Student: What surface does this nanobody cover on its target, a bacterial BPTI/Kunitz inhibitor domain-containing protein?

The target's sequence is MRYTLILFIIFLSSCDIFDDEGDQLGTCVFYELNTNYDPPLNEYDCWDDISQTACGGTWYLDQSCSEFCEEKQNEQYTLCNTY

The starting binder is QVQLVESGGGLVQAGGSLRLSCAASGRTDSIKAIGWFRQAPGKEREIVGAIVWKYGAKYYADSVRGRVTISRDYAQNTVYLQMNSLKPEDTAVYYCAAIDLRSRGKLSRAESYDYWGQGTQVTVSS

A model of the two together, with the target as the first chain:
Amino acid sequence: MRYTLILFIIFLSSCDIFDDEGDQLGTCVFYELNTNYDPPLNEYDCWDDISQTACGGTWYLDQSCSEFCEEKQNEQYTLCNTY
Amino acid sequence: QVQLVESGGGLVQAGGSLRLSCAASGRTDSIKAIGWFRQAPGKEREIVGAIVWKYGAKYYADSVRGRVTISRDYAQNTVYLQMNSLKPEDTAVYYCAAIDLRSRGKLSRAESYDYWGQGTQVTVSS
């Protein structure tokens, strides 16, 4: 039954990448104001290829860490790390 | 490609001061940060501090906080490590390293750094 539902979804949202348990893989981002720097920095930590259920932070389906951090380079006092 | 050359190492008495230099050349517009690391005999390489290239924001390891200062000469693409109140425990080979804007990992971890100098020996005698 779940496979039949996936077929309907595939017609609408093809080309998604899945992990071993069938979850979609996306990008997981964590944010912190890091006061160990002087001046403090807005620090983002970004992991590619994380399922939504495994992500404890903000999850994105259609954006890589490279793309996320490239956008963040335009923000002042911002440090963006990819993993 | 980024090239890094350290200088300023040597022998110094305990309680003394020393300034290390890290001259950067090549594709320096791609640098995210410059870090200073040290490795004592029989120990793992550890961070001393780092400077974020774009903002000049500085990070120092707790073991050296208050005794070291990182600064940058924008005209010469050189980063300095000023070390004061030196102790025999500060004896190590000191390395500067650069992390590229597109590199992975945290600035505090040596594995994140793409380019390394050859190192300069600092020896603090009692």

Tutor: It covers strands and adjoining loops. The binder's CDR2 lies against the target's N36 to L41 and Q73 to T78, while CDR3 meets the target's tail and acidic E43, D45 and D48. Numbering is sequential along each chain, not an antibody scheme. All structures and binding effects here are computed, not measured.

Student: Do K106L and L107F in the binder's CDR3 cost us any binding?

Tutor: Yes, binding is predicted to fall. K106 forms salt bridges with target E43 and D45, and L107 touches target L79. The candidate has no reliable placement. Losing the charge is a plausible cause, but the changes come together, so the starting design remains the incumbent.

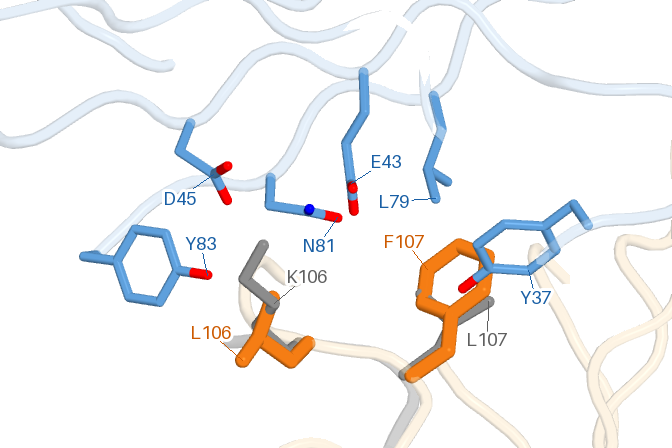
K106L and L107F near target E43, D45 and L79, with old side chains gray, new ones orange and target residues blue. These views use one predicted model apiece and draw its polar contacts as dashes; the text follows the consensus of the predictions, so the two can differ.

Student: How would you classify the effect of V52K and Y55F in CDR2?

Tutor: Predicted binding decreases. V52 rests against target Y37 and L41, and Y55 hydrogen-bonds to the target backbone at E75 and Y77. The candidate's position becomes uncertain. Either a charge on a greasy patch or the missing hydroxyl could be responsible.

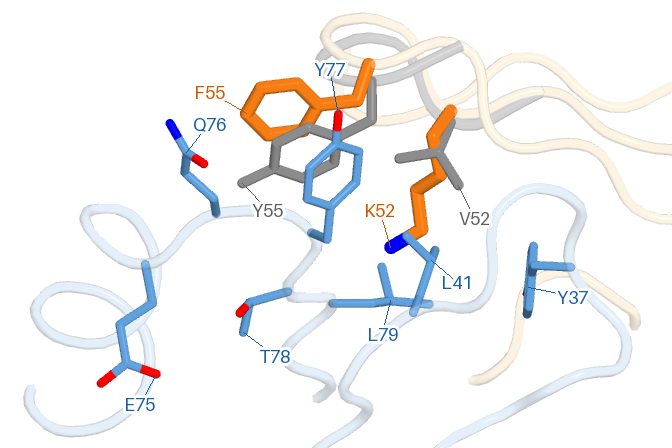
V52K and Y55F near target Y37, L41, E75 and Y77.

Student: Does Y59L in CDR2 improve affinity?

Tutor: No, predicted affinity is about steady. Leucine lies against target N36 and Y37 just as tyrosine does, suggesting the ring is dispensable in this design. The incumbent keeps Y59.

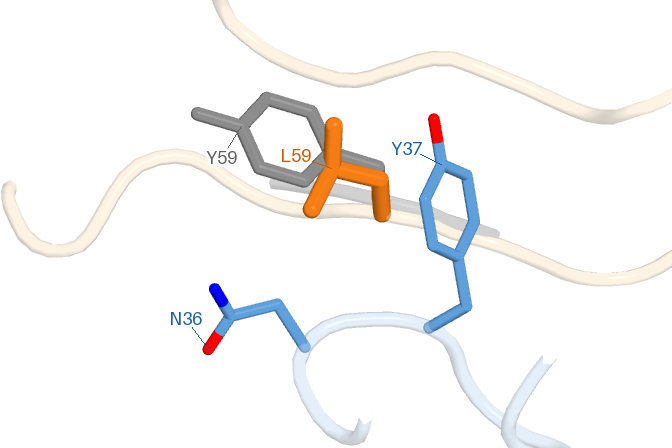
Y59L beside target N36 and Y37.

Student: If K106R is made, does binding suffer?

Tutor: No, modelled binding improves, and this becomes the incumbent. Arginine keeps the salt bridges to target E43 and D45 and leans on N81 instead of Y83. Its broad guanidinium group may span the carboxylates better. Binder R104 gains a backbone hydrogen bond with target T82, though binder K32 and K54 lose theirs to C80 and Q73.

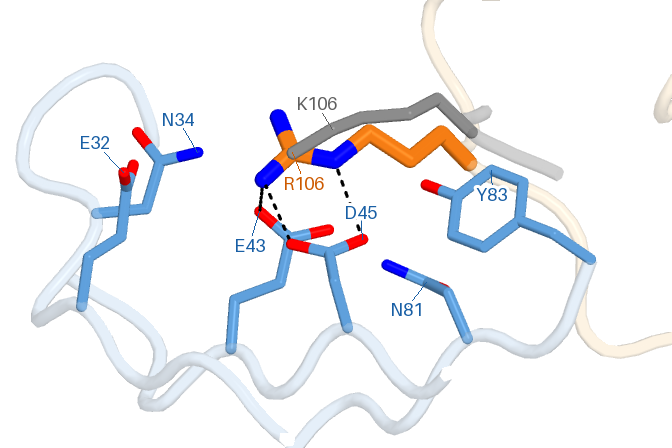
K106R with target E43, D45, N81 and Y83.

Student: What's the verdict on L107R?

Tutor: Unfavorable: predicted binding is much weaker. In the incumbent, L107 sits against target Y37, and with arginine no dependable complex emerges. This design may not accommodate a charge in place of that nonpolar contact.

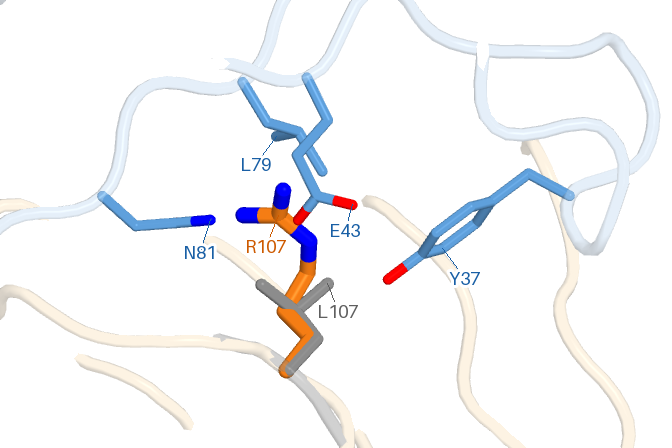
L107R near target Y37, L79 and N81.

Student: Do K32T in CDR1 and K58I in CDR2 cost us anything?

Tutor: No, predicted binding rises, and both are carried forward. K32 only grazes target L79, and threonine makes no lasting contact. I58 keeps the backbone hydrogen bond with target D38. CDR2 seems to resettle: binder K54 and Y55 gain bonds to target T78's backbone, and framework Y60 to N36's, while V52 and A57 leave Y37. Neither change can be credited separately.

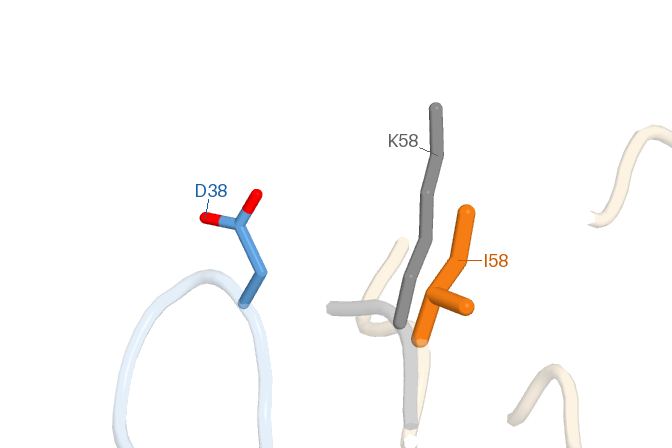
K58I beside target D38.

Student: How would you classify R106L?

Tutor: Computed binding decreases sharply. In the incumbent, R106 forms salt bridges with target E32, E43 and D45. Leucine cannot pair with these acids, which probably explains why the candidate finds no convincing position.

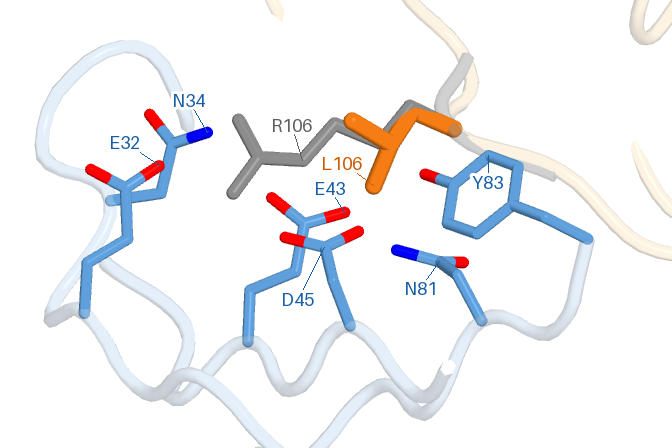
R106L facing target E32, E43 and D45.

Student: Can you tell me whether Y59R improves affinity?

Tutor: No, predicted affinity drops steeply. Arginine still touches target N36 and Y37, but the incumbent's recently gained bonds to the target backbone at T78 and N36 disappear. A charge here may unsettle the whole loop.

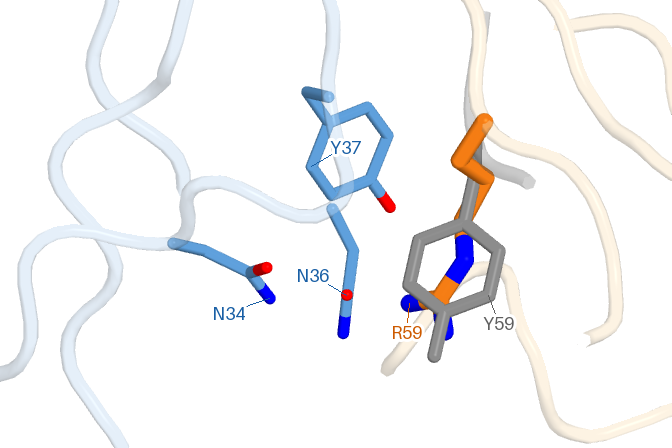
Y59R beside target N34, N36 and Y37.

Student: With I99M in CDR3, does binding suffer?

Tutor: Yes, predicted binding suffers badly. Neither residue has a persistent target contact, yet binder K54 and R65 lose hydrogen bonds to target T78 and T35. Local contacts don't explain this; perhaps isoleucine supports the loop's shape.

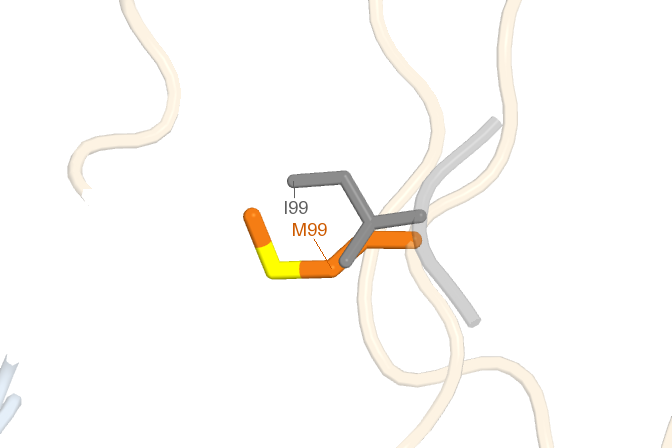
I99M, with no target residue close enough to draw.

Student: What's the verdict on I58Y with R106L?

Tutor: Unfavorable: much weaker modelled binding. I58's backbone bond to target D38 and R106's salt bridges give way to an unresolved placement. R106L is similarly damaging alone, so we learn little about I58Y.

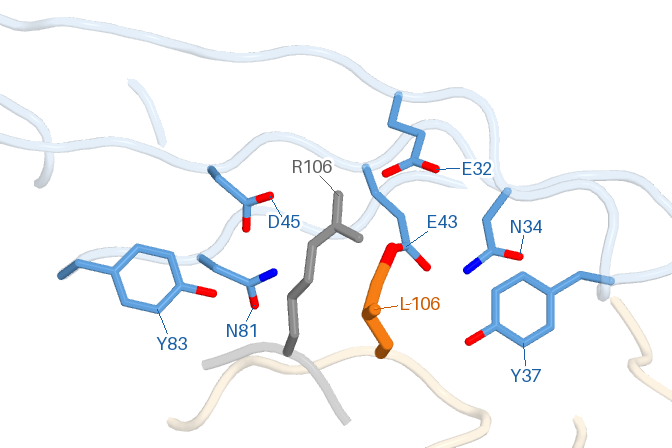
R106L near target E32, Y37, E43 and D45.

Student: Do G56K in CDR2 and R106H cost us binding?

Tutor: Yes, a great deal is predicted to be lost. G56 only brushes target D38, while R106 engages the acidic cluster. The candidate cannot be placed with confidence. Histidine is shorter and mostly neutral, though lysine might also crowd CDR2.

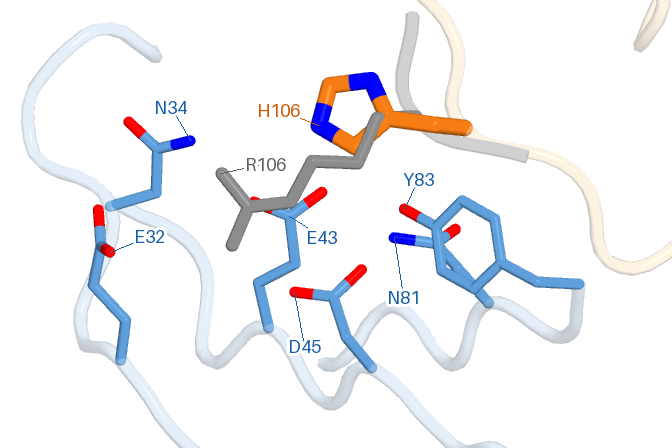
R106H facing target E32, E43 and D45.

Student: How would you classify L107R together with R109E in CDR3?

Tutor: Predicted binding increases greatly, making this the incumbent. Position 107 moves from target Y37 to lie against L79 and hydrogen-bond to N81. Position 109 gives up its contact with target Y83, while binder R104 gains contacts there and G105 bonds to T82's backbone.

Student: How does that square with L107R alone?

Tutor: Glutamate may offset the added positive charge in an arginine-rich loop. But R109E is never tested alone, and this candidate also carries K32T and K58I, so that is only an inference.

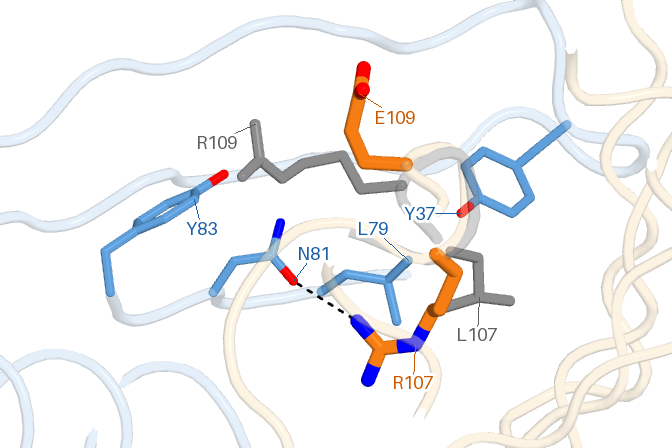
L107R and R109E with target Y37, L79, N81 and Y83.

Student: Do G56H and G105I improve affinity?

Tutor: No, computed affinity falls a long way. G56 skims target D38, and G105 pairs backbone to backbone with T82. The candidate has no trustworthy binding position. Glycine permits close approach and unusual backbone angles, so either bulky replacement could interfere.

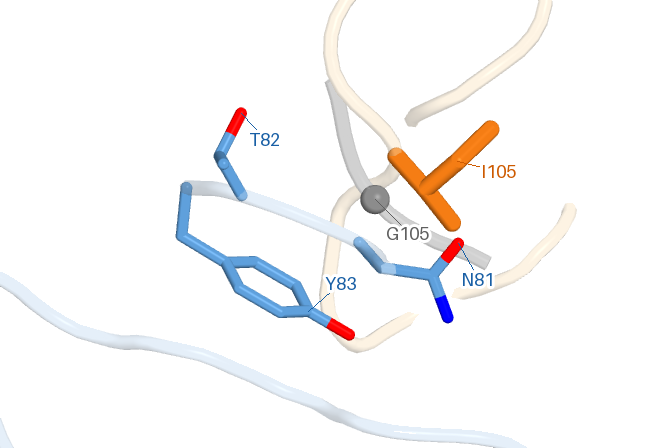
G105I near target N81, T82 and Y83.

Student: If Y55H is made, does binding suffer?

Tutor: Yes, predicted binding weakens. Tyrosine nestles among target L41, Q76, Y77 and T78, bonding to the backbone at E75, Y77 and T78. Histidine keeps only the Y77 contact and the T78 bond. The smaller ring apparently cannot fill the site or reach as far.

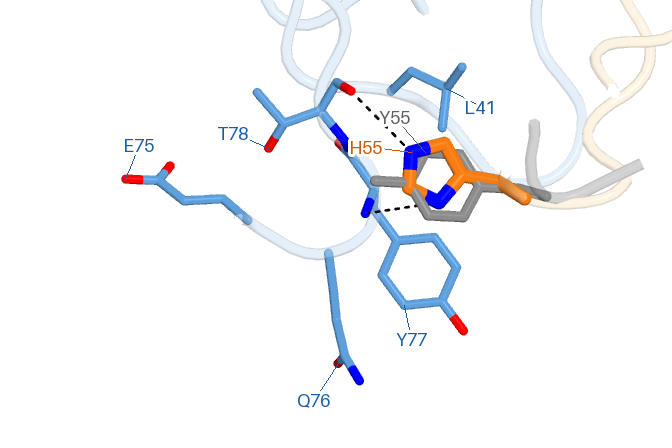
Y55H among target L41, E75, Q76, Y77 and T78.

Student: What's the verdict on K54R in CDR2 with R104H in CDR3?

Tutor: Unfavorable: weaker predicted binding. R54 keeps the bond to target T78 and adds others to the backbone at Q73 and E75. H104 bonds to target T82's backbone but lacks arginine's contacts with Y83, and binder G105 loses its T82 bond. Losses at the target's tail may outweigh the gains, though neither change is isolated.

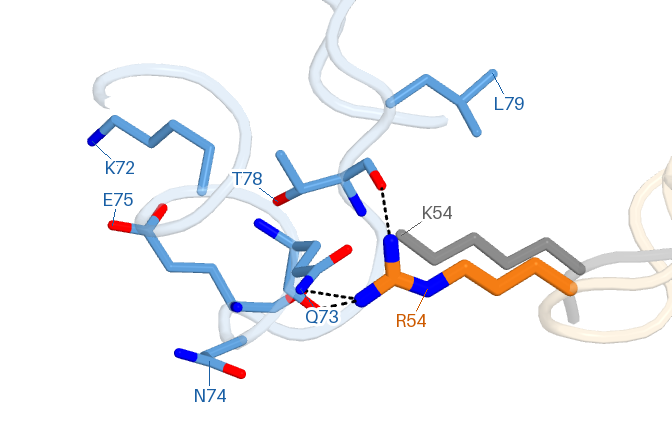
K54R near target Q73, E75 and T78.

Student: Does Y59I cost us anything?

Tutor: Yes, some predicted binding is lost. Isoleucine still touches target N36 and Y37, but binder Y60 and D62 lose their hydrogen bonds to N36. Branching near the backbone may disturb these neighbors. Leucine's neutral result comes from an earlier design, so the comparison is imperfect.

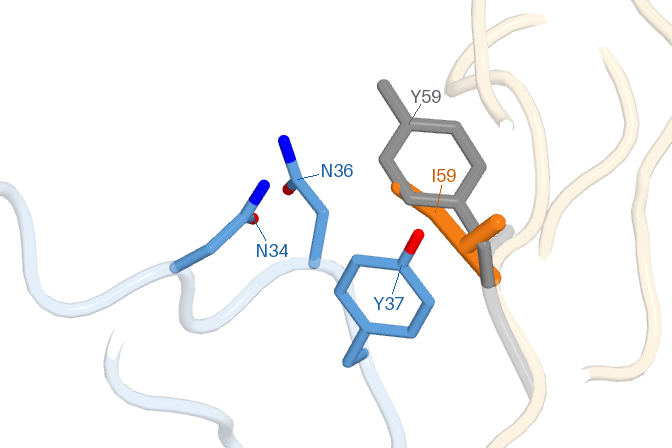
Y59I beside target N34, N36 and Y37.

Student: How would you classify R106H by itself?

Tutor: Modelled binding decreases sharply. Arginine bridges target E32, E43 and D45, whereas histidine leaves the complex poorly defined. This change suffices for a large loss, supporting the idea that the site needs reach and a dependable positive charge.

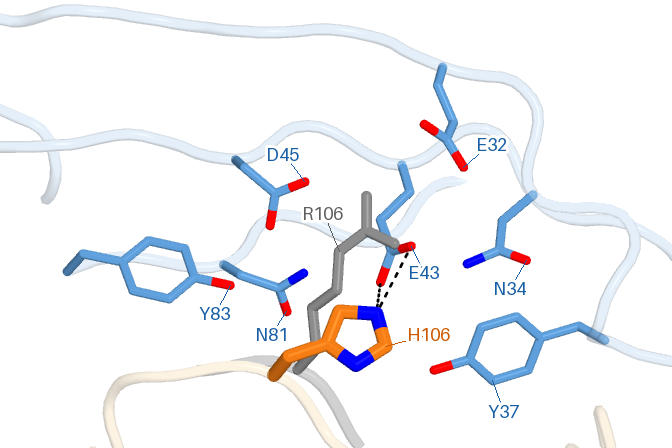
R106H near target E32, Y37, E43 and D45.

Student: Does Y59K with R106D improve affinity?

Tutor: No, predicted affinity drops greatly. K59 still touches target N36 and Y37, but D106 makes no stable contact, presumably repelled by the acids arginine pairs with. Binder K54 and Y60 also lose their bonds to target T78 and N36. Both changes may contribute.

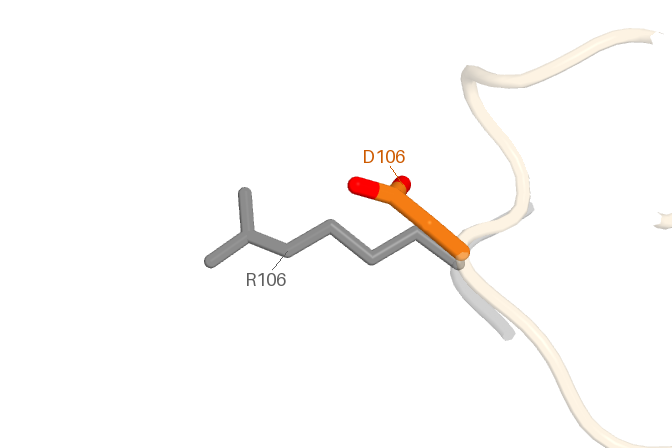
R106D, with the old binder laid onto the new pose and no target residue close enough to draw.

Student: With I58V, does binding suffer?

Tutor: No, it is predicted to hold about steady. Valine keeps the backbone hydrogen bond with target D38, which needs no particular side chain. The incumbent retains I58.

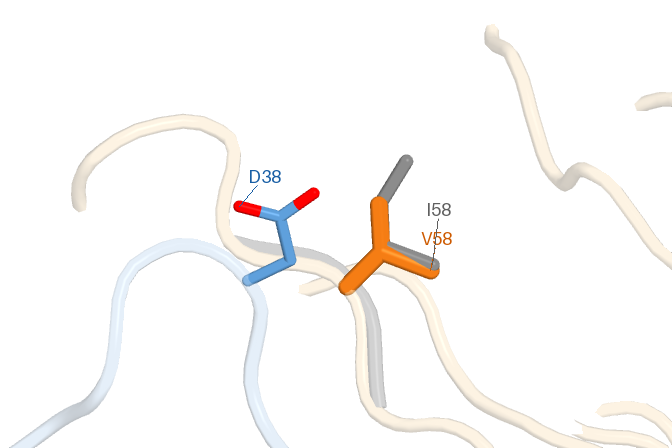
I58V beside target D38.

Student: Which design is best overall?

Tutor: The one carrying K32T, K58I, K106R, L107R and R109E. Its predicted binding is far better than the start's, and its modelled interface is confident.

Its sequence is QVQLVESGGGLVQAGGSLRLSCAASGRTDSITAIGWFRQAPGKEREIVGAIVWKYGAIYYADSVRGRVTISRDYAQNTVYLQMNSLKPEDTAVYYCAAIDLRSRGRRSEAESYDYWGQGTQVTVSS

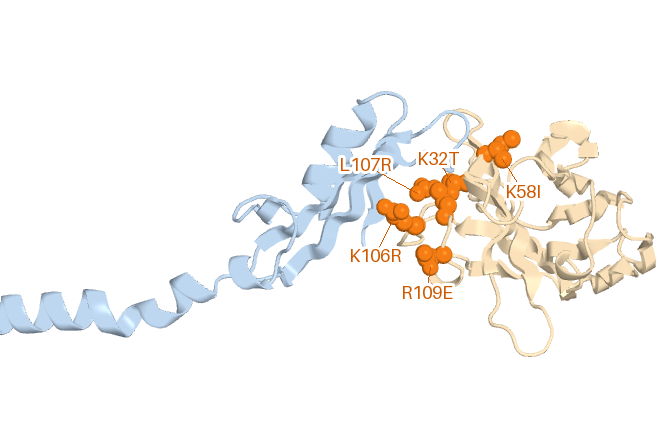
The final complex, with the target pale blue, the binder pale orange and side chains that differ from the start as orange spheres.

Student: So what does this target want from a binder?

Tutor: Above all, the predictions favor a long, positive side chain at binder position 106, preferably arginine, facing target E32, E43 and D45. Along the target's tail they favor keeping R104 and G105 against T82 and Y83, with R107 at L79 and N81, though R107 helps only in a design that also has E109.

In CDR2 they favor tyrosine at 55, reaching the target backbone from E75 to T78, and at 59 against target N36 and Y37, where leucine is tolerated in the starting design. Position 58 bonds through its backbone and accepts isoleucine or valine. Binder K54's bond to target T78 and the framework bonds from Y60, D62 and R65 to target N36 and T35 look worth preserving.

They argue against leucine, histidine or aspartate at 106, histidine at 55, arginine or isoleucine at 59, and methionine at 99, even though that position has no lasting target contact. Enlarging G56 or G105 also looks risky, although that evidence comes only from paired changes.